The surface we are looking at is a largely hydrophobic stretch of beta strands, edged by loops, with exposed aromatic rings and a glutamate at its rim. It belongs to our target, a mannose-6-phosphate isomerase type II C-terminal domain-containing protein.

Here is the target's sequence: MKIVKKPWGQETWFAFTKYYVGKILFIKKGHRLSRQFHRVKHETIYTLKGKYIMELRNSKKIMKEGSVIVIPPKKIHRMYAKYGDITLVEASTPQVEDVVRLEDDYGRNK

And here is the starting design, a helical minibinder of 82 residues: DDDDEADVDEFMASMGLGTAEALANPQVVIFKLLMKALAKAAKKLSKGEYKKLKKDMKKAYKKDPEAALFLLALSIRAVASR

Every structure, and every verdict on binding, was computed rather than measured.

The starting binder laid its third and fifth helices across this surface. From the third, Pro26, Ile30, Leu33 and Leu34 covered the target's Met1, Phe14 and Leu48, while Lys40 paired with the target's Glu65. From the fifth, Glu66, Leu69, Phe70 and Ala73 gathered around the target's Phe14 and Ala15, while Ile76, Arg77 and Ala80 lay over its Thr44, Tyr46 and Val68. Each trial made one swap in the running best, which at first was this design.

The first trial changed the binder's Glu66 to Gly. The glutamate had rested against the target's Ala15 and hydrogen-bonded to the backbone of its Phe16. The computed result was far weaker binding to the target. No reliable bound arrangement emerged. Glycine has no side chain to make that bond and also loosens helices, so either effect could have been responsible.

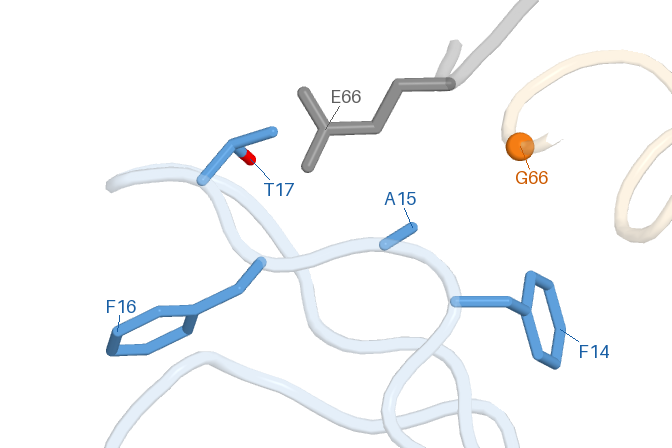
Binder Glu66 to Gly, with the old side chain in gray, the new residue in orange, and the target's Phe14, Ala15, Phe16 and Thr17 in blue. Throughout, dashed lines are the polar contacts of just the one model drawn; the text counts only contacts that most of the models share.

The second trial took the same Glu66 to Ala, again removing the side chain that reached the target's Ala15 and Phe16. The binder bearing this swap was predicted to stick far worse than the running best. It, too, could not be placed with confidence. Since alanine is comfortable in a helix, the two results together suggest that the glutamate's own interactions mattered.

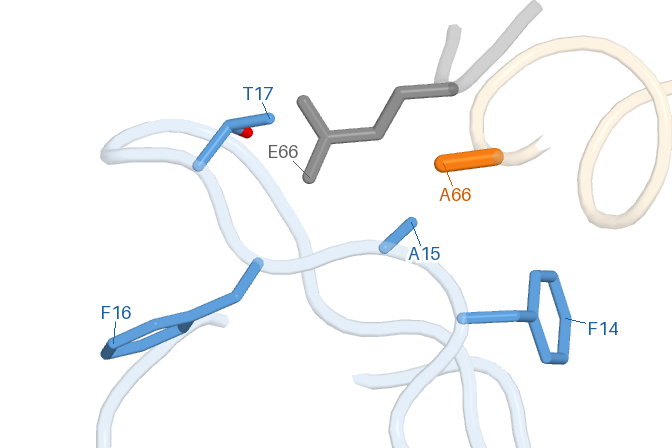
Binder Glu66 to Ala, beside the target's Phe14, Ala15, Phe16 and Thr17.

Next came the binder's Phe70 to Leu. The ring had nestled among the target's Ala15, Tyr20, Val21, Gly22 and Ala91. Upon this swap, the complex was expected to form far less readily, and its geometry was left uncertain. Small residues such as alanine and glycine leave room on a surface, and the shorter, branched leucine probably could not fill it as a flat ring did.

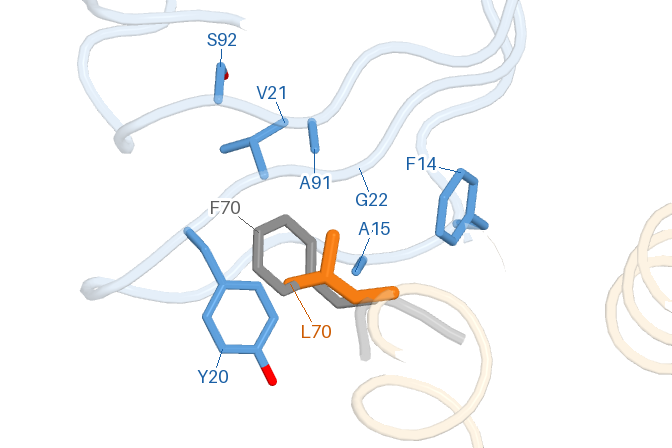
Binder Phe70 to Leu, among target residues including Ala15, Tyr20, Val21, Gly22 and Ala91.

The fourth trial changed Ala41 to Glu, on the binder's third helix, where the alanine had only grazed the target's Tyr46. Against the target, this variant was predicted to perform far better than the running best. The glutamate lay against Tyr46 and hydrogen-bonded to it. That pairing likely helped, since a tyrosine offers both a ring for the side chain's carbons and a hydroxyl for its carboxylate. Glu41 was carried forward.

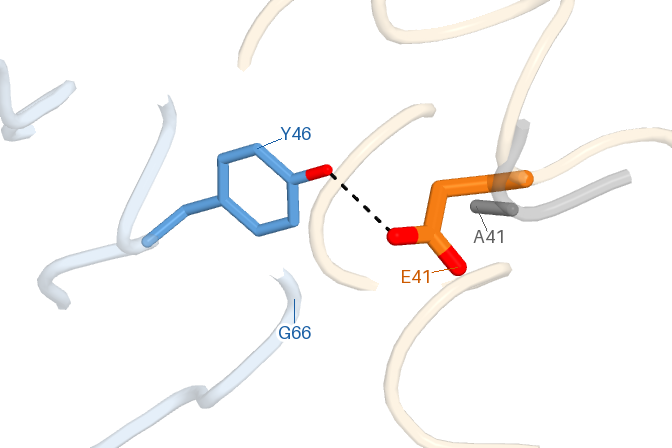
Binder Ala41 to Glu, with the target's Tyr46 and Gly66.

On that background, the binder's Leu74 went to Phe. The leucine had made only glancing contact with the target's Ala91. Binding was computed to be far weaker, and Leu74 stayed. There was no trustworthy structure to inspect, but a rigid, larger ring may have crowded either the target or the binder's own Phe70, a helical turn away.

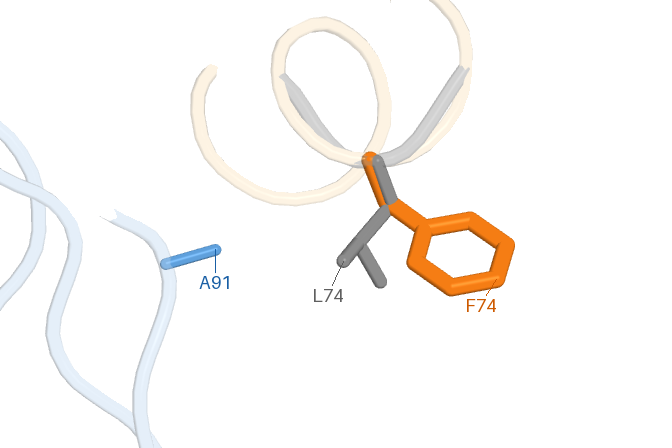
Binder Leu74 to Phe, laid onto the earlier design's pose near the target's Ala91.

The sixth trial changed Val29 to Arg, at a position on the binder's third helix that had no lasting contact with the target. The binder bearing arginine was predicted to stick far better than the running best, and the swap was kept. The arginine did not settle on the target either, but the packing shifted elsewhere. The binder's Ile30, Leu34 and Ala37 picked up the target's Ile24, Leu48 and Tyr46, respectively, while its Ala73 left the target's Phe14. The effect may have been indirect, through the seating of the helix, though the contacts do not establish a cause.

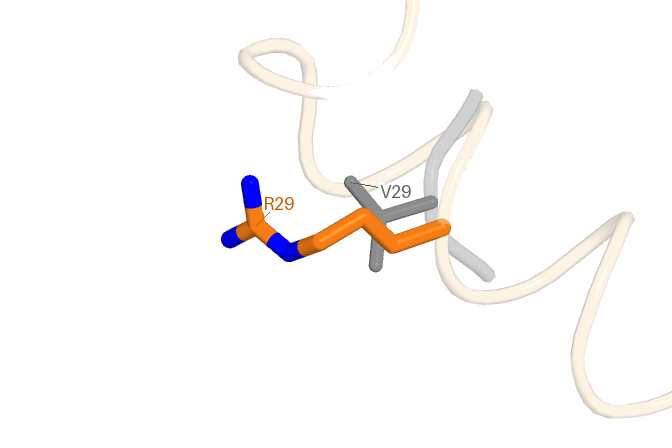
Binder Val29 to Arg, with no target residue near enough to be drawn.

Next door, the binder's Ile30 went to Pro. The isoleucine had been touching the target's Met1, Thr12, Phe14 and Ile24. With this swap, the modelled complex formed far less readily. Proline kept those partners apart from Thr12, and the binder's Glu66 added a contact with the target's Thr17. Proline lacks the backbone hydrogen that a helix uses for bonding, so strain may have compounded a poorer fit.

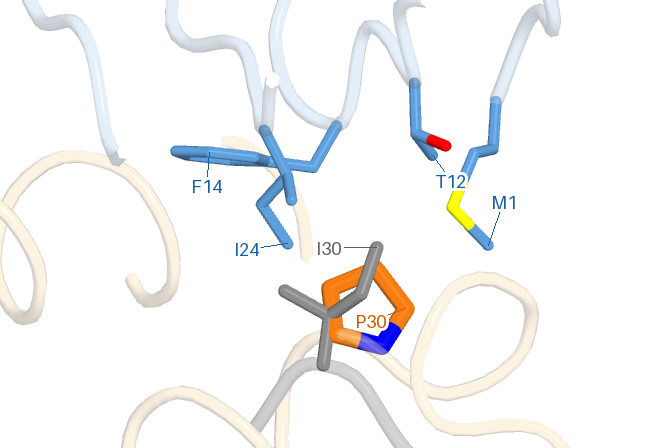
Binder Ile30 to Pro, with the target's Met1, Thr12, Phe14 and Ile24.

The eighth trial changed that same Ile30 to Phe, over the same patch around the target's Phe14 and Ile24. In the prediction, this variant performed far worse than the running best. It found no convincing position on the target. Perhaps the space suited a compact, branched side chain and could not easily take a ring. Isoleucine remained.

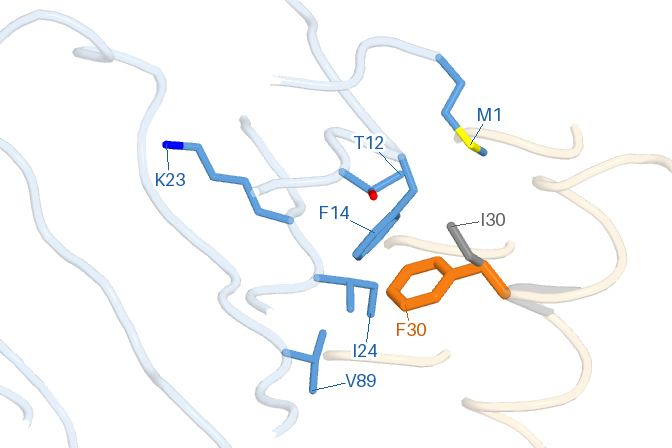
Binder Ile30 to Phe, laid onto the earlier design's pose among target residues including Met1, Thr12, Phe14 and Ile24.

Then the binder's Lys40 went to Ile. The lysine had formed a salt bridge with the target's Glu65. The computation gave far weaker binding to the target. Isoleucine found no stable partner, and the binder's Ile30 and Leu34 lost the target's Ile24 and Leu48, although Leu34 and Ala73 gained its Phe14. A short hydrocarbon cannot answer a negative charge, so the missing bridge was the likely cost.

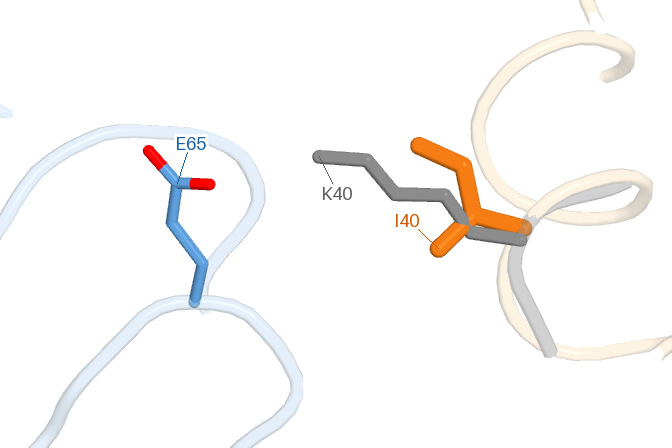
Binder Lys40 to Ile, with the target's Glu65.

The tenth trial changed Pro26 to Gln, early in the binder's third helix, where the proline by now just brushed the target's Met1. This binder was expected to stick worse than the running best. Glutamine brushed Met1 just as lightly, and the binder's Arg77 gained a hydrogen bond to the target's Thr44. Those contacts do not explain the loss. Proline often suits the beginning of a helix, so its role may have been structural.

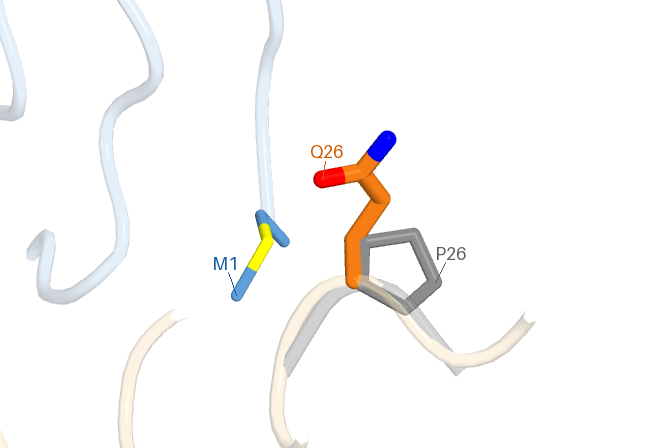
Binder Pro26 to Gln, with the target's Met1.

Further along that helix, Leu33 went to Gln. The leucine had leaned on the target's Leu48. Upon the swap, the complex was predicted to form less readily. Glutamine still reached Leu48, but it brought a polar amide to a greasy neighbour, probably giving up favourable contact with water for little return.

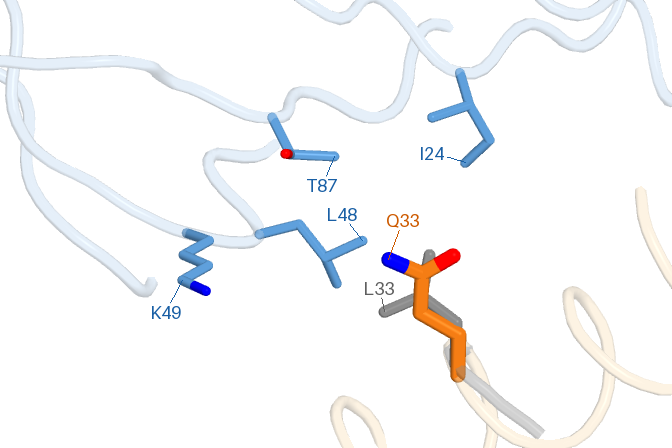
Binder Leu33 to Gln, with the target's Ile24, Leu48, Lys49 and Thr87.

The twelfth trial returned to the partner of the target's Glu65 and changed the binder's Lys40 to Leu. Against the target, the modelled variant performed far worse than the running best. This time no dependable complex emerged. Leucine suits a helix better than isoleucine does, yet both fared badly, which strengthened the case for a positive charge here.

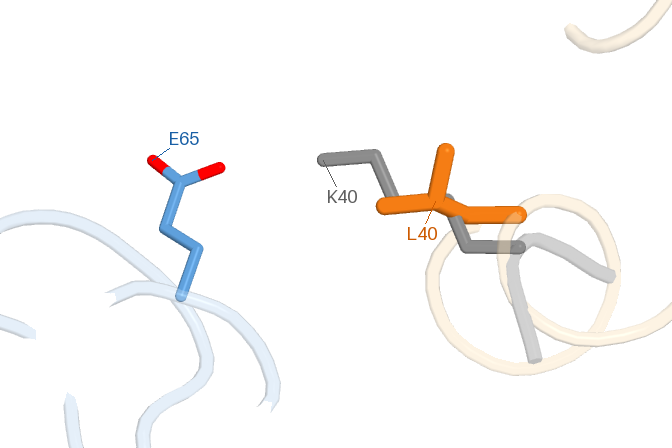
Binder Lys40 to Leu, with the target's Glu65.

Beside it, the binder's Glu41 went to Tyr. The glutamate had both touched and hydrogen-bonded to the target's Tyr46. Computed binding was far weaker. Yet the tyrosine preserved both interactions, and it also reached the target's Gly66 and bonded to its backbone. Elsewhere, the binder's Ala73 gained the target's Phe14 and Arg77 bonded to its Thr44, but Leu34 lost the target's Leu48 and Val89, and Ala37 lost its Tyr46. The bulky ring may have made its local contacts at the expense of the rest of the helix.

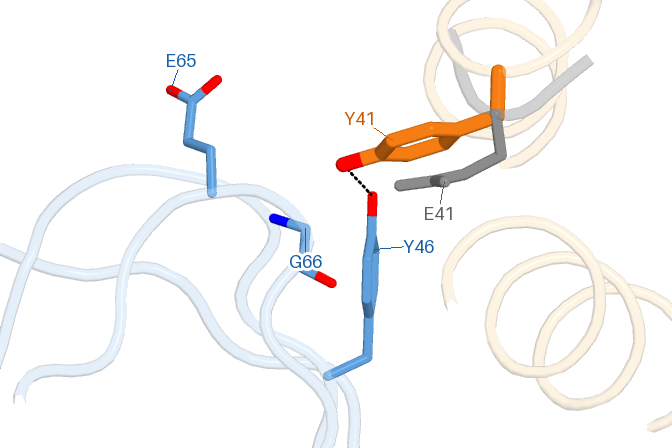
Binder Glu41 to Tyr, with the target's Tyr46, Glu65 and Gly66.

The fourteenth trial took Glu41 to Leu, again opposite the target's Tyr46. The binder bearing leucine was predicted to stick worse than the running best. Leucine scarcely reached Tyr46, and the binder's Ala37 lost hold of it too. Of the residues tried here, glutamate seems to have been alone in offering a hydrogen bond without excess bulk, and its charge may also have counted.

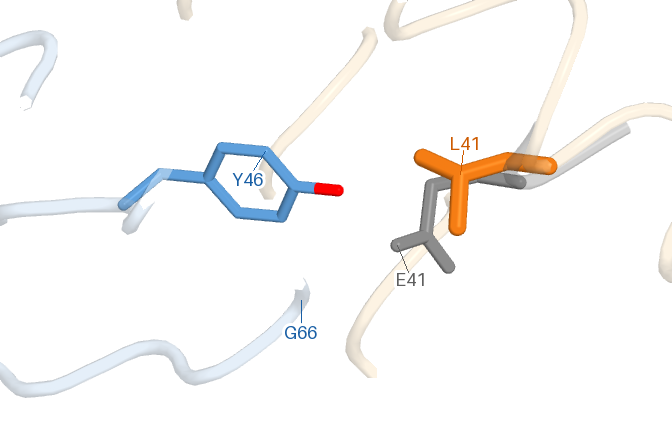
Binder Glu41 to Leu, with the target's Tyr46 and Gly66.

Back on the binder's fifth helix, Phe70 went to Met. In the running best, the ring sat against the target's Tyr20, Val21 and Ala91. With methionine, the complex was expected to form less readily. The new side chain kept those neighbours and added the target's Ala15, while the binder's Arg77 hydrogen-bonded to the target's Thr44. Methionine had the reach but, like leucine earlier, presumably lacked the broad, rigid face that suited this spot.

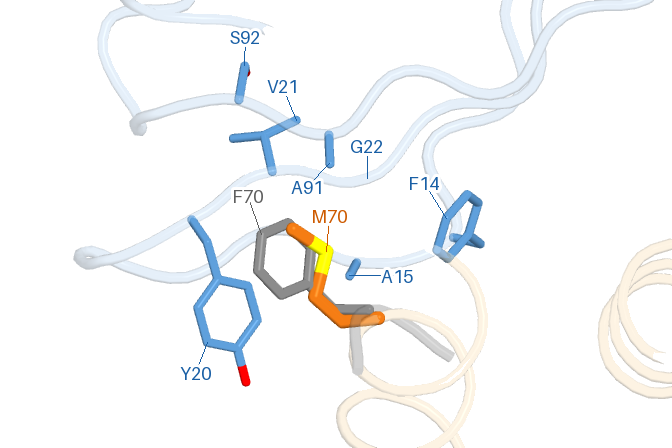
Binder Phe70 to Met, among target residues including Ala15, Tyr20, Val21 and Ala91.

The sixteenth trial changed the binder's Arg77 to Ile. The arginine had lain across the target's Thr44 and Val68. Against the target, this variant was predicted to perform better than the running best, and it was carried forward. Isoleucine kept only Thr44. Meanwhile, the binder's Leu34 and Ala73 gained the target's Phe14, and Phe70 gained its Ala15, while Ile30 and Leu34 gave up its Ile24 and Leu48. A compact, uncharged side chain may have let the helix settle more comfortably on this mostly nonpolar surface.

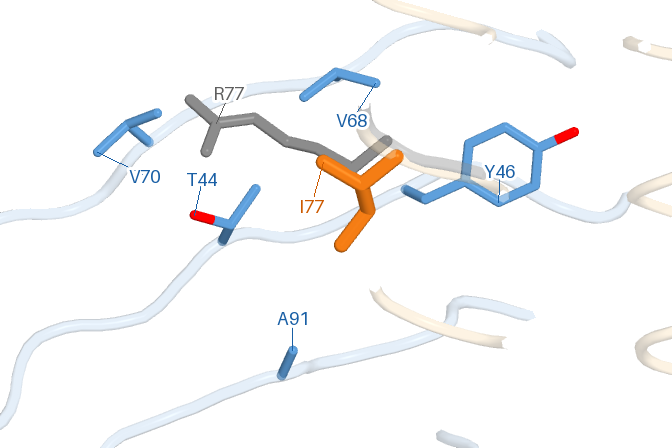
Binder Arg77 to Ile, among target residues including Thr44, Tyr46 and Val68.

With Ile77 in place, the binder's Ile30 to Phe was tried again. The isoleucine now touched the target's Met1 and Phe14. The computed outcome was weaker binding to the target. The ring did find a place this time, against the target's Met1, Thr12 and Ile24, but it missed Phe14. The penalty was smaller than before, though in both settings isoleucine's shape appeared to fit better.

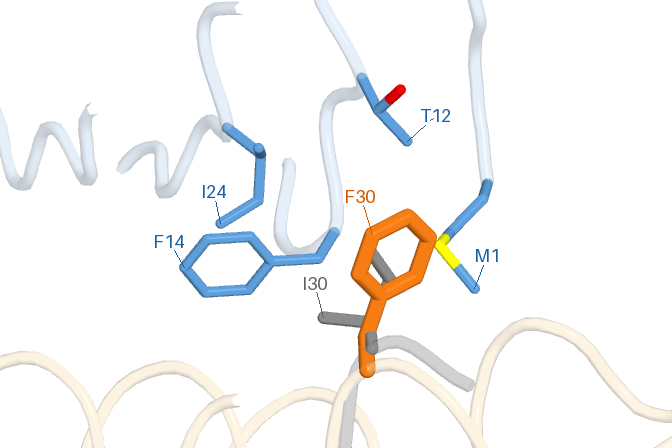
Binder Ile30 to Phe, with the target's Met1, Thr12, Phe14 and Ile24.

The best design overall, then, came from the sixteenth trial and combined Val29 to Arg, Ala41 to Glu and Arg77 to Ile. It was predicted to bind far better than the start, with a confidently modelled interface.

Here is its sequence: DDDDEADVDEFMASMGLGTAEALANPQVRIFKLLMKALAKEAKKLSKGEYKKLKKDMKKAYKKDPEAALFLLALSIIAVASR

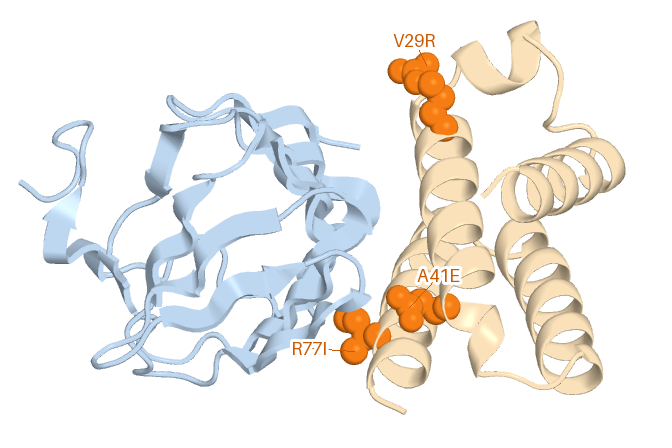
The whole final complex, with the target in pale blue, the binder in pale orange, and the side chains that differ from the start as orange spheres.

So what does this target want from a binder? The predictions favored two helices with a closely fitted hydrophobic face. On the binder, that meant an aromatic Phe70 over the target's Tyr20, Val21 and Ala91, a branched Ile30 by its Met1 and Phe14, a nonpolar Leu33 on its Leu48, and a compact Ile77 at its Thr44. The binder's Leu34, Ala37, Leu69, Ala73, Ile76 and Ala80 completed the cover around the target's Phe14 and Tyr46, although none was varied.

Around that face, the predictions favored specific polar partners: the binder's Glu66 for the target's Phe16 backbone, Lys40 for its Glu65, and Glu41 for its Tyr46. They also preferred the binder's Pro26 and Arg29, despite little or no direct contact. They went against stripping the charge from those polar partners, adding rings at binder positions 30, 41 or 74, removing the ring at 70, and placing proline at 30 or a polar amide at 33.